Side-chain replacements in a nanobody against yeast YOR238W

The target, the uncharacterized Saccharomyces cerevisiae protein YOR238W: MDEKVELILVPCHSIWKSSSHPSDNSVNLGQLPEYWHLAPFQYEGNDHLAFIKHGLTAIKLLLQRFDTATVIFSGSQTKKEAGAISEAQSYYFLFEKLIRYVMSNDNIDVPNFDNELRLLLKEVKNLLSSQNVNVDELFYGGSITTEEFSLDSFDNLIYSIYRFEEVNKKFPQKITIIGFAFKMPRFISCHAKAIDYPQSNITYIGIDPKPANYNQTQLSKYYDDLVQMEDKNALSLFSSDWYATKDRLLTKKRSRNPFNRTAPYAQNIFCKENGKRIEGIEDDEEYFETKIKCKMPWSSPRQ

The starting nanobody: QLQLVESGGGLVQAGGSLRLSCTASGSDYAMGWFRQGPGKEREFVASISWSGGSTYYADSVKGRFTISRDNAKNTLYLQMNSLKSEDTAVYYCARGEWYSDLSYDYWGKGTRVTVSS

This is the structural model for those sequences.
């Protein structure tokens, strides 16, 4: 009997355009930036290739831990121009297509994948073959699912914990987050602490974007800019607004919800009965001490 | 409040040049240009980092278009040279906060460029 104890969480960052047709005989596997609804800052680093690396890494880990892990892609319907499709559902569709592609083809050299991604895809194919994996069971058997209501990284963590419980009837004892390396501090040092998730039970695997054809000076500048903008636009904000209930973070969260989605996790302490969020927490430390610390189902046992 | 105002569009003959401008508050944002031709999906044209040190171009415009920014004036520019009829489109300025989970693409209302033969 499988006992699911590990959440493998993939925060999503864009929406794959499943209906985009290549102009040649190739197949759309997400390898070109025009196959995605990308923001202006997501082109320089080939972020779309990083999205694929995140999902494939999650599937690789799942294949190694099939009896005990569940993969959750997490992200809402955040792009008006994409219509009523969530980031998470678009990832699910893409990775199913990609896995079926590698199982149906001997030659899996996908044009425009970089070398790191090609090696990762080969590793996944080898695991699928050596374990004689049934792809229908992998995708439809409950081992891979979506969380489609998250509007920021705090939501990615807390909503995916509740989604895991919804699917598996228990909270995760271990969490592995797979995302951008430069975002690790906000997840580990802000979000996990803010919800009292034990630090020894959460792991972050980081894979950053990678600009093509940059020399070392250009790469250093690019990654320095990433770290500076992460600190300015996210990390420092979450450090003073732990639950994203105030000011700039709340405004940003509201603007990512063009289709007025309401989360179904009514038992979540951060949502009201109609899925509406708690807003305006004045004193985050007091809120943590009185409502969160040692009181969450995942909090460390008393000693 | 974030506000993006494009200008500089118009009618120009093939082979000609045009310079688009976009004003936006703040210098903290990656910015870019997109365009939408008649009956087509909106497509990427060019982007520039918040510092102005890195630029990136769609293959269809490399060597003909130049993106730049003047952070003192909070203005993004697109210099379009050697214009072709296929460059006819509504051009949109866009911005987003770099790598915030809550980054939104803010779009202007667009400025029309028509390239006549």
């Amino acid at each position: 009997m499988d006992e699911k104890v590990e959440l493998i969480l993939v925060p999503c960052h864009s929406i794959w355009k499943s209906s985009s047709h290549p102009s040649d005989n190739s197949v759309n596997l997400g390898q070109l930036p025009e196959y995605w609804h990308l923001a202006p800052f997501q082109y320089e680093g080939n972020d779309h290739l990083a999205f694929i690396k995140h999902g494939l890494t999650a599937i690789k880990l799942l294949l190694q831990r099939f009896d005990t892990a569940t993969v959750i892609f997490s992200g809402s319907q955040t792009k008006k121009e994409a219509g009523a499709i969530s980031e998470a559902q678009s990832y699910y569709f893409l990775f199913e297509k990609l896995i079926r592609y590698v199982m149906s083809n001997d030659n899996i050299d996908v044009p425009n994948f970089d070398n790191e991604l090609r090696l990762l895809l080969k590793e996944v194919k080898n695991l699928l073959s050596s374990q004689n994996v049934n792809v229908d069971e992998l995708f439809y058997g409950g081992s891979i699912t979506t969380e489609e209501f998250s509007l920021d990284s705090f939501d990615n963590l807390i909503y995916s914990i509740y989604r895991f419980e919804e699917v598996n009837k228990k909270f995760p004892q271990k969490i592995t987050i797979i995302g951008f390396a430069f975002k690790m501090p906000r997840f580990i040092s802000c979000h996990a602490k803010a919800i009292d998730y034990p630090q020894s039970n959460i792991t972050y695997i980081g894979i950053d974007p990678k600009p093509a054809n940059y020399n070392q000076t250009q790469l250093s500048k690019y990654y320095d800019d990433l770290v500076q903008m992460e600190d300015k636009n996210a990390l420092s904000l979450f450090s003073s607004d732990w639950y994203a209930t105030k000011d700039r973070l709340l405004t940003k969260k509201r603007s990512r919800n063009p289709f007025n989605r309401t989360a179904p996790y009514a038992q979540n302490i951060f949502c009201k009965e109609n899925g509406k969020r708690i807003e305006g927490i004045e004193d985050d430390e007091e809120y943590f001490e009185t409502k969160i610390k040692c009181k969450m189902p995942w909090s460390s046992p008393r000693q | 409040q974030l506000q993006l105002v494009e200008s500089g569009g118009g009618l120009v003959q093939a082979g000609g040049s045009l310079r688009l401008s976009c004003t936006a508050s703040g210098s903290d944002y990656a910015m870019g240009w997109f365009r939408q031709g008649p009956g087509k999906e909106r497509e990427f044209v060019a982007s520039i980092s918040w510092s102005g040190g890195s630029t990136y171009y769609a293959d269809s415009v490399k060597g003909r278009f130049t993106i730049s920014r003047d952070n003192a004036k909070n203005t993004l520019y697109l210099q379009m040279n050697s214009l072709k009829s296929e460059d006819t489109a509504v051009y949109y300025c866009a911005r987003g906060e770099w790598y915030s989970d809550l980054s939104y693409d803010y779009w202007g209302k667009g400025t029309r460029v028509t390239v006549s033969s």

Numbering is sequential along each chain, with no antibody scheme. The site is mostly helical. Binder W98 and Y99 lie against a hydrophobic patch that includes target F41, L226 and M229, while binder F34, F44 and Y56 surround target Y43. Binder D28, E97 and D101 pair with target lysines and arginines, and binder L102 rests against target K252 and R256. All structures and binding changes here are computed predictions, not laboratory measurements. Each variant is compared with its parent, the best design so far.

Problem: Would A30F+W98L help or hurt the interaction with the target?

Solution: It is predicted to hurt badly. Binder A30 and W98 both meet target F41 in the parent, and W98 also covers target L226 and M229. The variant cannot be placed reliably. Crowding at 30 or loss of the aromatic ring at 98 could be responsible. The parent stays.

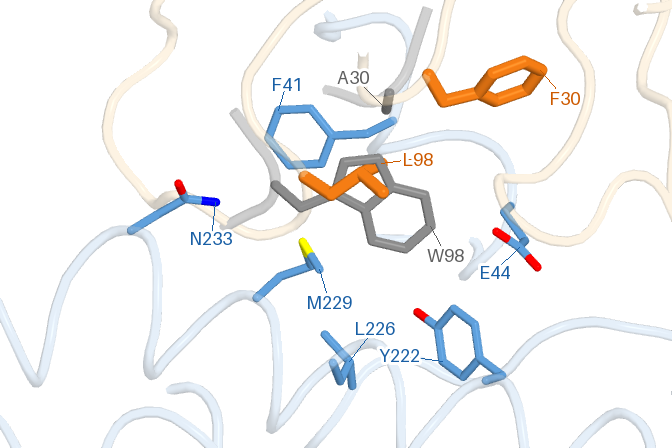
A30F+W98L near target F41, L226 and M229, with old side chains gray, new ones orange and target residues blue. Here and below, any dashes link polar atoms that lie close in one sampled model; the discussion ignores those that don't recur across predictions.

Problem: What happens to binding when the nanobody carries S27F+Y29S+R95A?

Solution: Predicted binding stays about level. Binder positions 27 and 95 have no lasting partner before or after, and 29 trades a glancing contact with target R248 for one with F41. Elsewhere, binder S51 gains a hydrogen bond to target K221 while binder Y99 loses one to target D47, changes that may cancel. Nothing is kept.

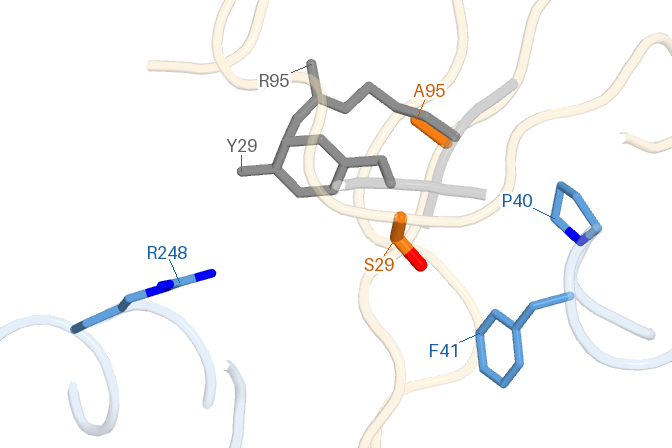
Y29S+R95A with target P40, F41 and R248.

Problem: Is A30V+R95A expected to keep, gain or lose binding?

Solution: It is expected to keep it. Valine at 30 reaches target P40 as well as F41, and alanine at 95 just brushes target P40. The extra nonpolar contact seems to add little, and the parent stands.

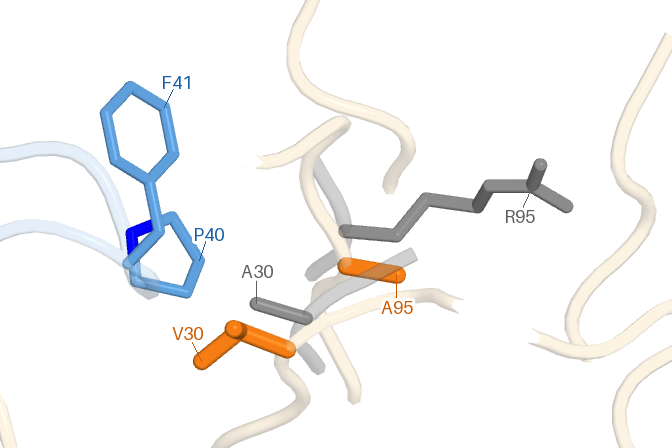
A30V+R95A with target P40 and F41.

Problem: Does R95A+L102M strengthen or weaken the complex?

Solution: It slightly strengthens the modelled complex. Leucine at 102 lies against target K252 and R256, whereas flexible methionine meets T78, S255 and R256. Neither residue at 95 holds the target, though removing a positive charge might suit this basic site. Their shares cannot be separated, and both replacements enter the new parent.

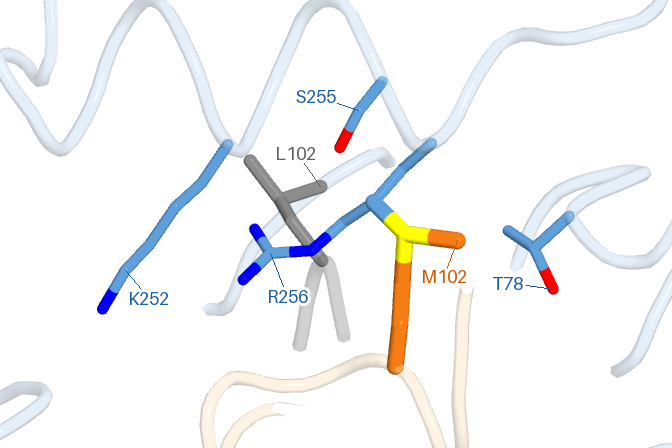
L102M with target T78, K252, S255 and R256, the old binder overlaid on the new pose.

Problem: Would S47Y+M102L hurt how the nanobody sticks?

Solution: No, little effect is predicted. Serine at 47 hydrogen-bonds to the backbone of target P40; the longer tyrosine bonds to target E44 instead and lies along P40 and F41. The binder repositions, and residue 102 leaves target R256 for H13, S14 and Q42. One arrangement appears as good as the other, so the parent remains.

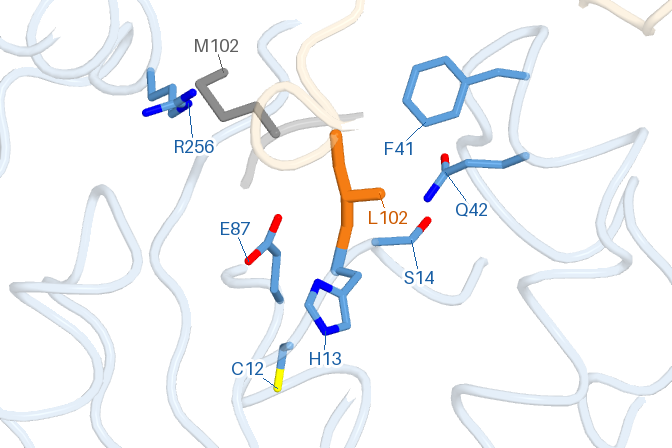
M102L with target H13, S14, Q42 and R256.

Problem: Would G26E+M102L help or hurt?

Solution: Neither, by prediction. Binder position 26 stays free of the target. In a shifted pose, leucine at 102 keeps target R256 and exchanges T78 and S255 for D152, S153, R186 and F238. Even with new salt bridges elsewhere, the added contacts bring no clear benefit, and neither replacement is kept.

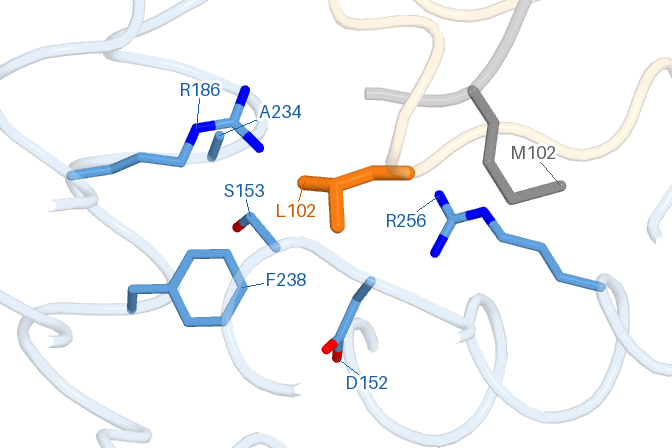
M102L with target D152, S153, R186, F238 and R256, the old binder overlaid on the new pose.

Problem: What happens to binding with S100A+M102L?

Solution: It is expected to hold steady. Alanine at 100 gives up serine's hydrogen bond to target R256 and touches target N233. As the binder moves, leucine at 102 settles by target L151 and D152 and forms a backbone hydrogen bond with R256, perhaps compensating. The parent is unchanged.

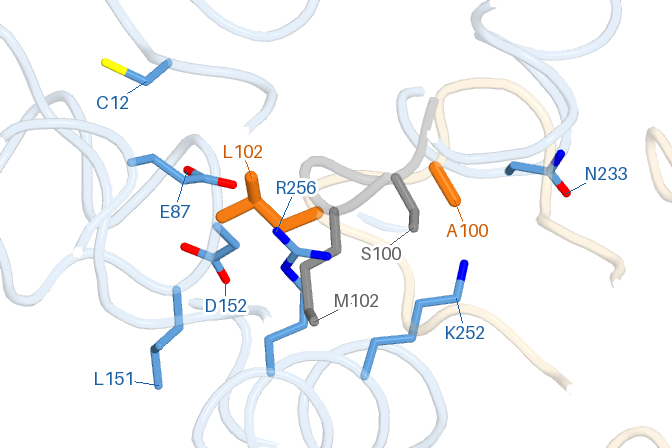
S100A+M102L with target L151, D152, N233 and R256.

Problem: Should W98Y+M102L keep, gain or lose binding?

Solution: A slight gain is predicted. Tyrosine at 98 preserves tryptophan's contacts with target F41 and M229 and its backbone hydrogen bond to N233. Leucine at 102 loses methionine's packing and only grazes target T78 and E87. These contacts do not explain the gain, although the smaller ring may fit more easily. The parent becomes the starting sequence with R95A+W98Y.

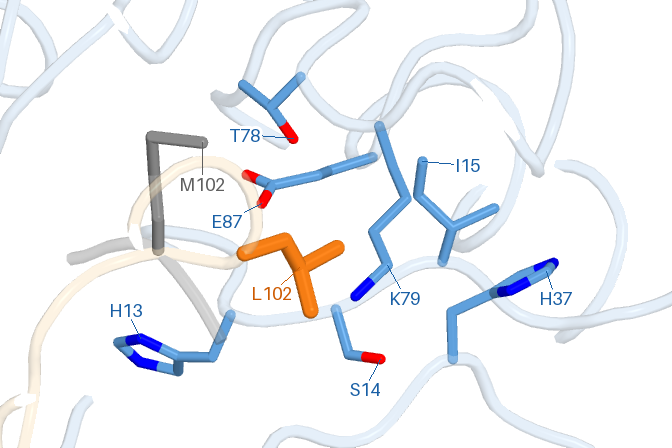
M102L with target T78, K79 and E87.

Problem: Does S27T+Y98W strengthen or weaken the complex?

Solution: It weakens the modelled complex. Binder position 27 remains unengaged, and tryptophan at 98 has the same target partners as tyrosine. Binder Y104 loses target R256, but binder D101 gains a salt bridge to target K183, leaving the cause unclear. The parent keeps its tyrosine.

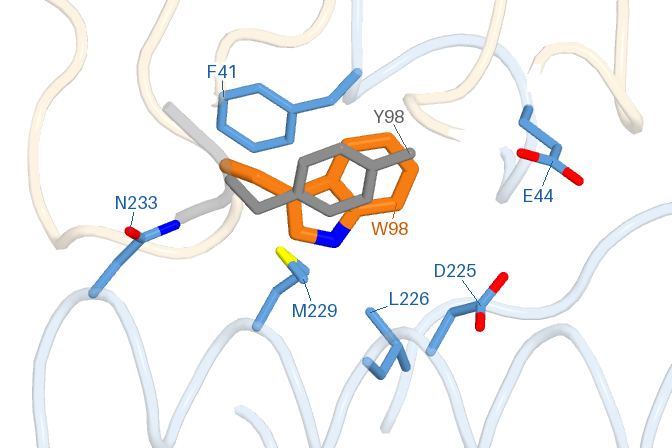
Y98W with target F41, M229 and N233.

Problem: Would G26T+Y98W hurt the nanobody's hold?

Solution: Yes, it is predicted to hurt. Threonine at 26, like glycine, finds no stable partner. Tryptophan at 98 adds contacts with target Y222, D225 and L226, so touching more of this helix apparently need not mean fitting it better. The variant is dropped.

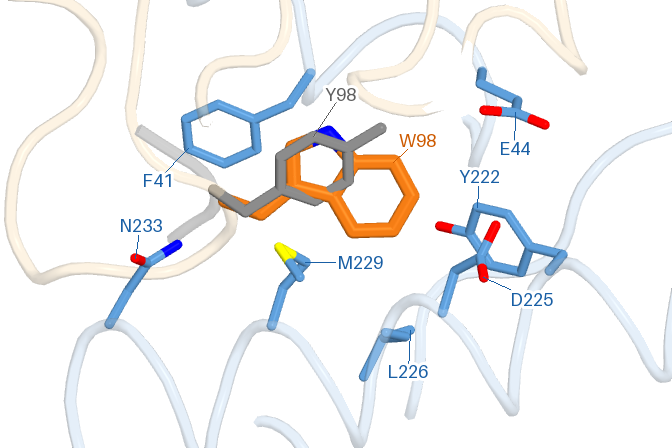
Y98W with target F41, Y222, D225, L226 and M229.

Problem: Would A30T+Y98W help or hurt the interaction?

Solution: It is expected to hurt. Threonine at 30 adds target P40 to its F41 contact, while tryptophan at 98 leaves target F41 and reaches Y222 and L226. Tryptophan has now fared worse with different companions, which suggests that it is the common liability. The parent stays.

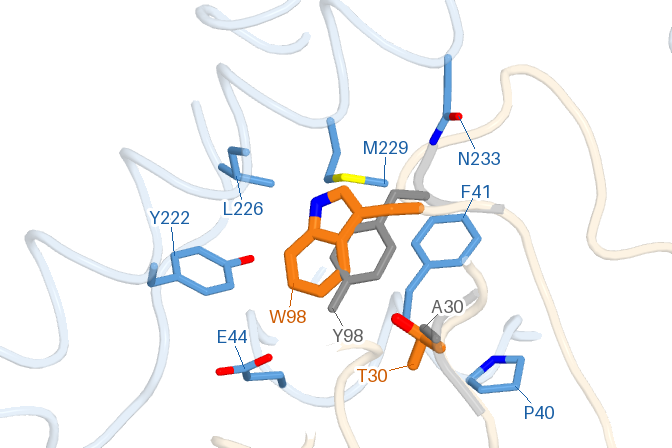
A30T+Y98W with target P40, F41, Y222, L226 and M229.

Problem: What happens to binding when the nanobody carries L102T?

Solution: Predicted binding improves. Leucine only skims target T78 and E87, and threonine only skims target R256, so direct contacts do not account for it. A small polar side chain may be easier to accommodate where leucine has little to bury itself against. This lone replacement earns the credit and joins the parent.

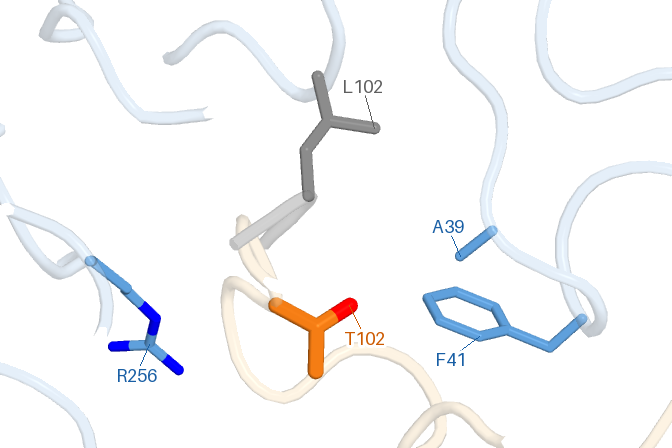
L102T with target A39, F41 and R256, the old binder overlaid on the new pose.

Problem: Is G26R+Y98W+T102L expected to keep, gain or lose binding?

Solution: A large loss is expected. Arginine at the previously unengaged position 26 approaches target R248, where like charges may repel. Tryptophan at 98 adds target Y222 and L226, and leucine at 102 meets target L151 and R256. Both undo earlier replacements, so repulsion cannot be singled out. None is kept.

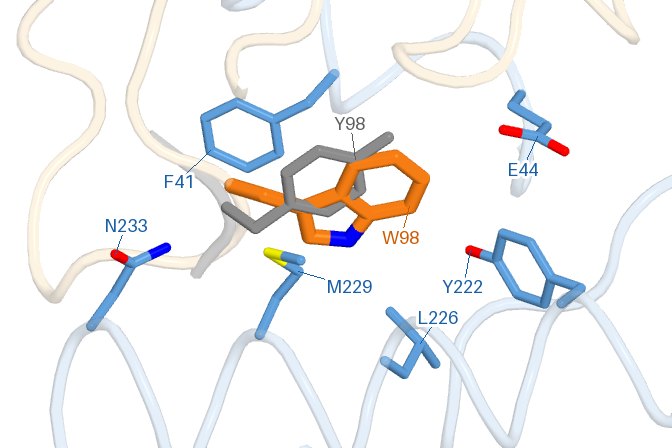
Y98W with target F41, Y222, L226 and M229.

Problem: Does Y98W+S100G+T102L strengthen or weaken the complex?

Solution: It greatly weakens the modelled complex. Tryptophan adds target L226, glycine makes a backbone hydrogen bond to target R256, which serine only grazed, and leucine lies against target T78, S255 and R256. The binder also moves, separating its F34 from target Y43 and breaking its E97 salt bridge with target R248. Glycine may loosen the loop, but its effect is not isolated. The parent stands.

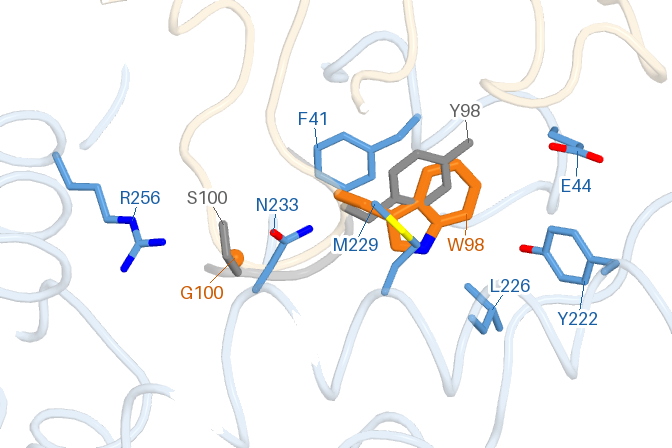
Y98W+S100G with target F41, L226, M229 and R256.

Problem: Would Y98W+T102L+Y106H hurt how the nanobody sticks?

Solution: Yes, it is predicted to hurt severely. Tryptophan at 98 keeps target M229 but loses F41, leucine at 102 engages target K252 and R256, and position 106 has no firm contact either way. Binder D105 also loses its salt bridge with target K79. The two reversions plausibly contribute, and the parent is retained.

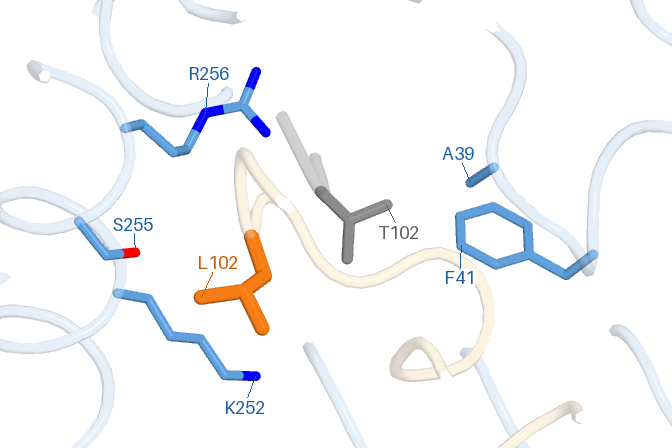
T102L with target K252, S255 and R256.

The best design carries R95A+W98Y+L102T. It is predicted to bind far better than the start, with moderate confidence in its interface.

Its sequence: QLQLVESGGGLVQAGGSLRLSCTASGSDYAMGWFRQGPGKEREFVASISWSGGSTYYADSVKGRFTISRDNAKNTLYLQMNSLKSEDTAVYYCAAGEYYSDTSYDYWGKGTRVTVSS

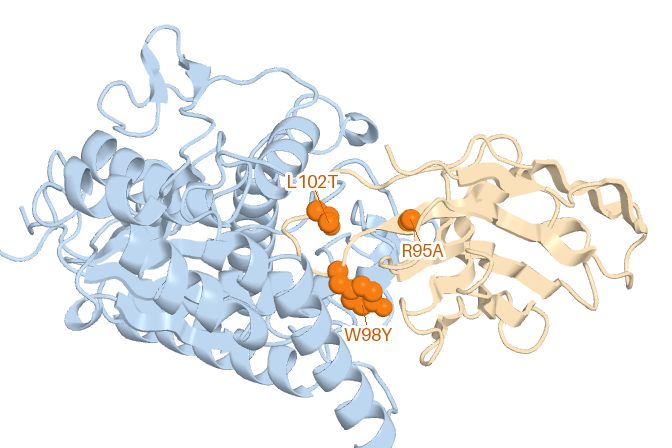
The whole final complex, target pale blue and binder pale orange, with the R95A, W98Y and L102T side chains as orange spheres.

The predictions favor an aromatic core with acidic residues around it. Binder Y98 covers target F41 and M229, and binder Y99 meets target F41, F182 and L226 while hydrogen-bonding to Y222. Binder W50 adds to the cover of target M229, and binder F34, F44 and Y56 surround target Y43. Salt bridges join binder D28 to target K232, E97 to target R248 and K252, D101 to target R186, and D105 to target K79. Apart from position 98, these roles rest on modelled contacts alone.

Among the replacements, the predictions favor small, polar threonine over leucine at binder position 102 and appear to favor tyrosine over tryptophan at 98, although that exchange never occurs alone. Alanine is acceptable at 95. They argue against combining a bulky residue at 30 with a nonaromatic one at 98 and, more tentatively, against positive charge near target R248 or glycine at binder position 100. Extra contacts alone are no reason to choose a larger side chain.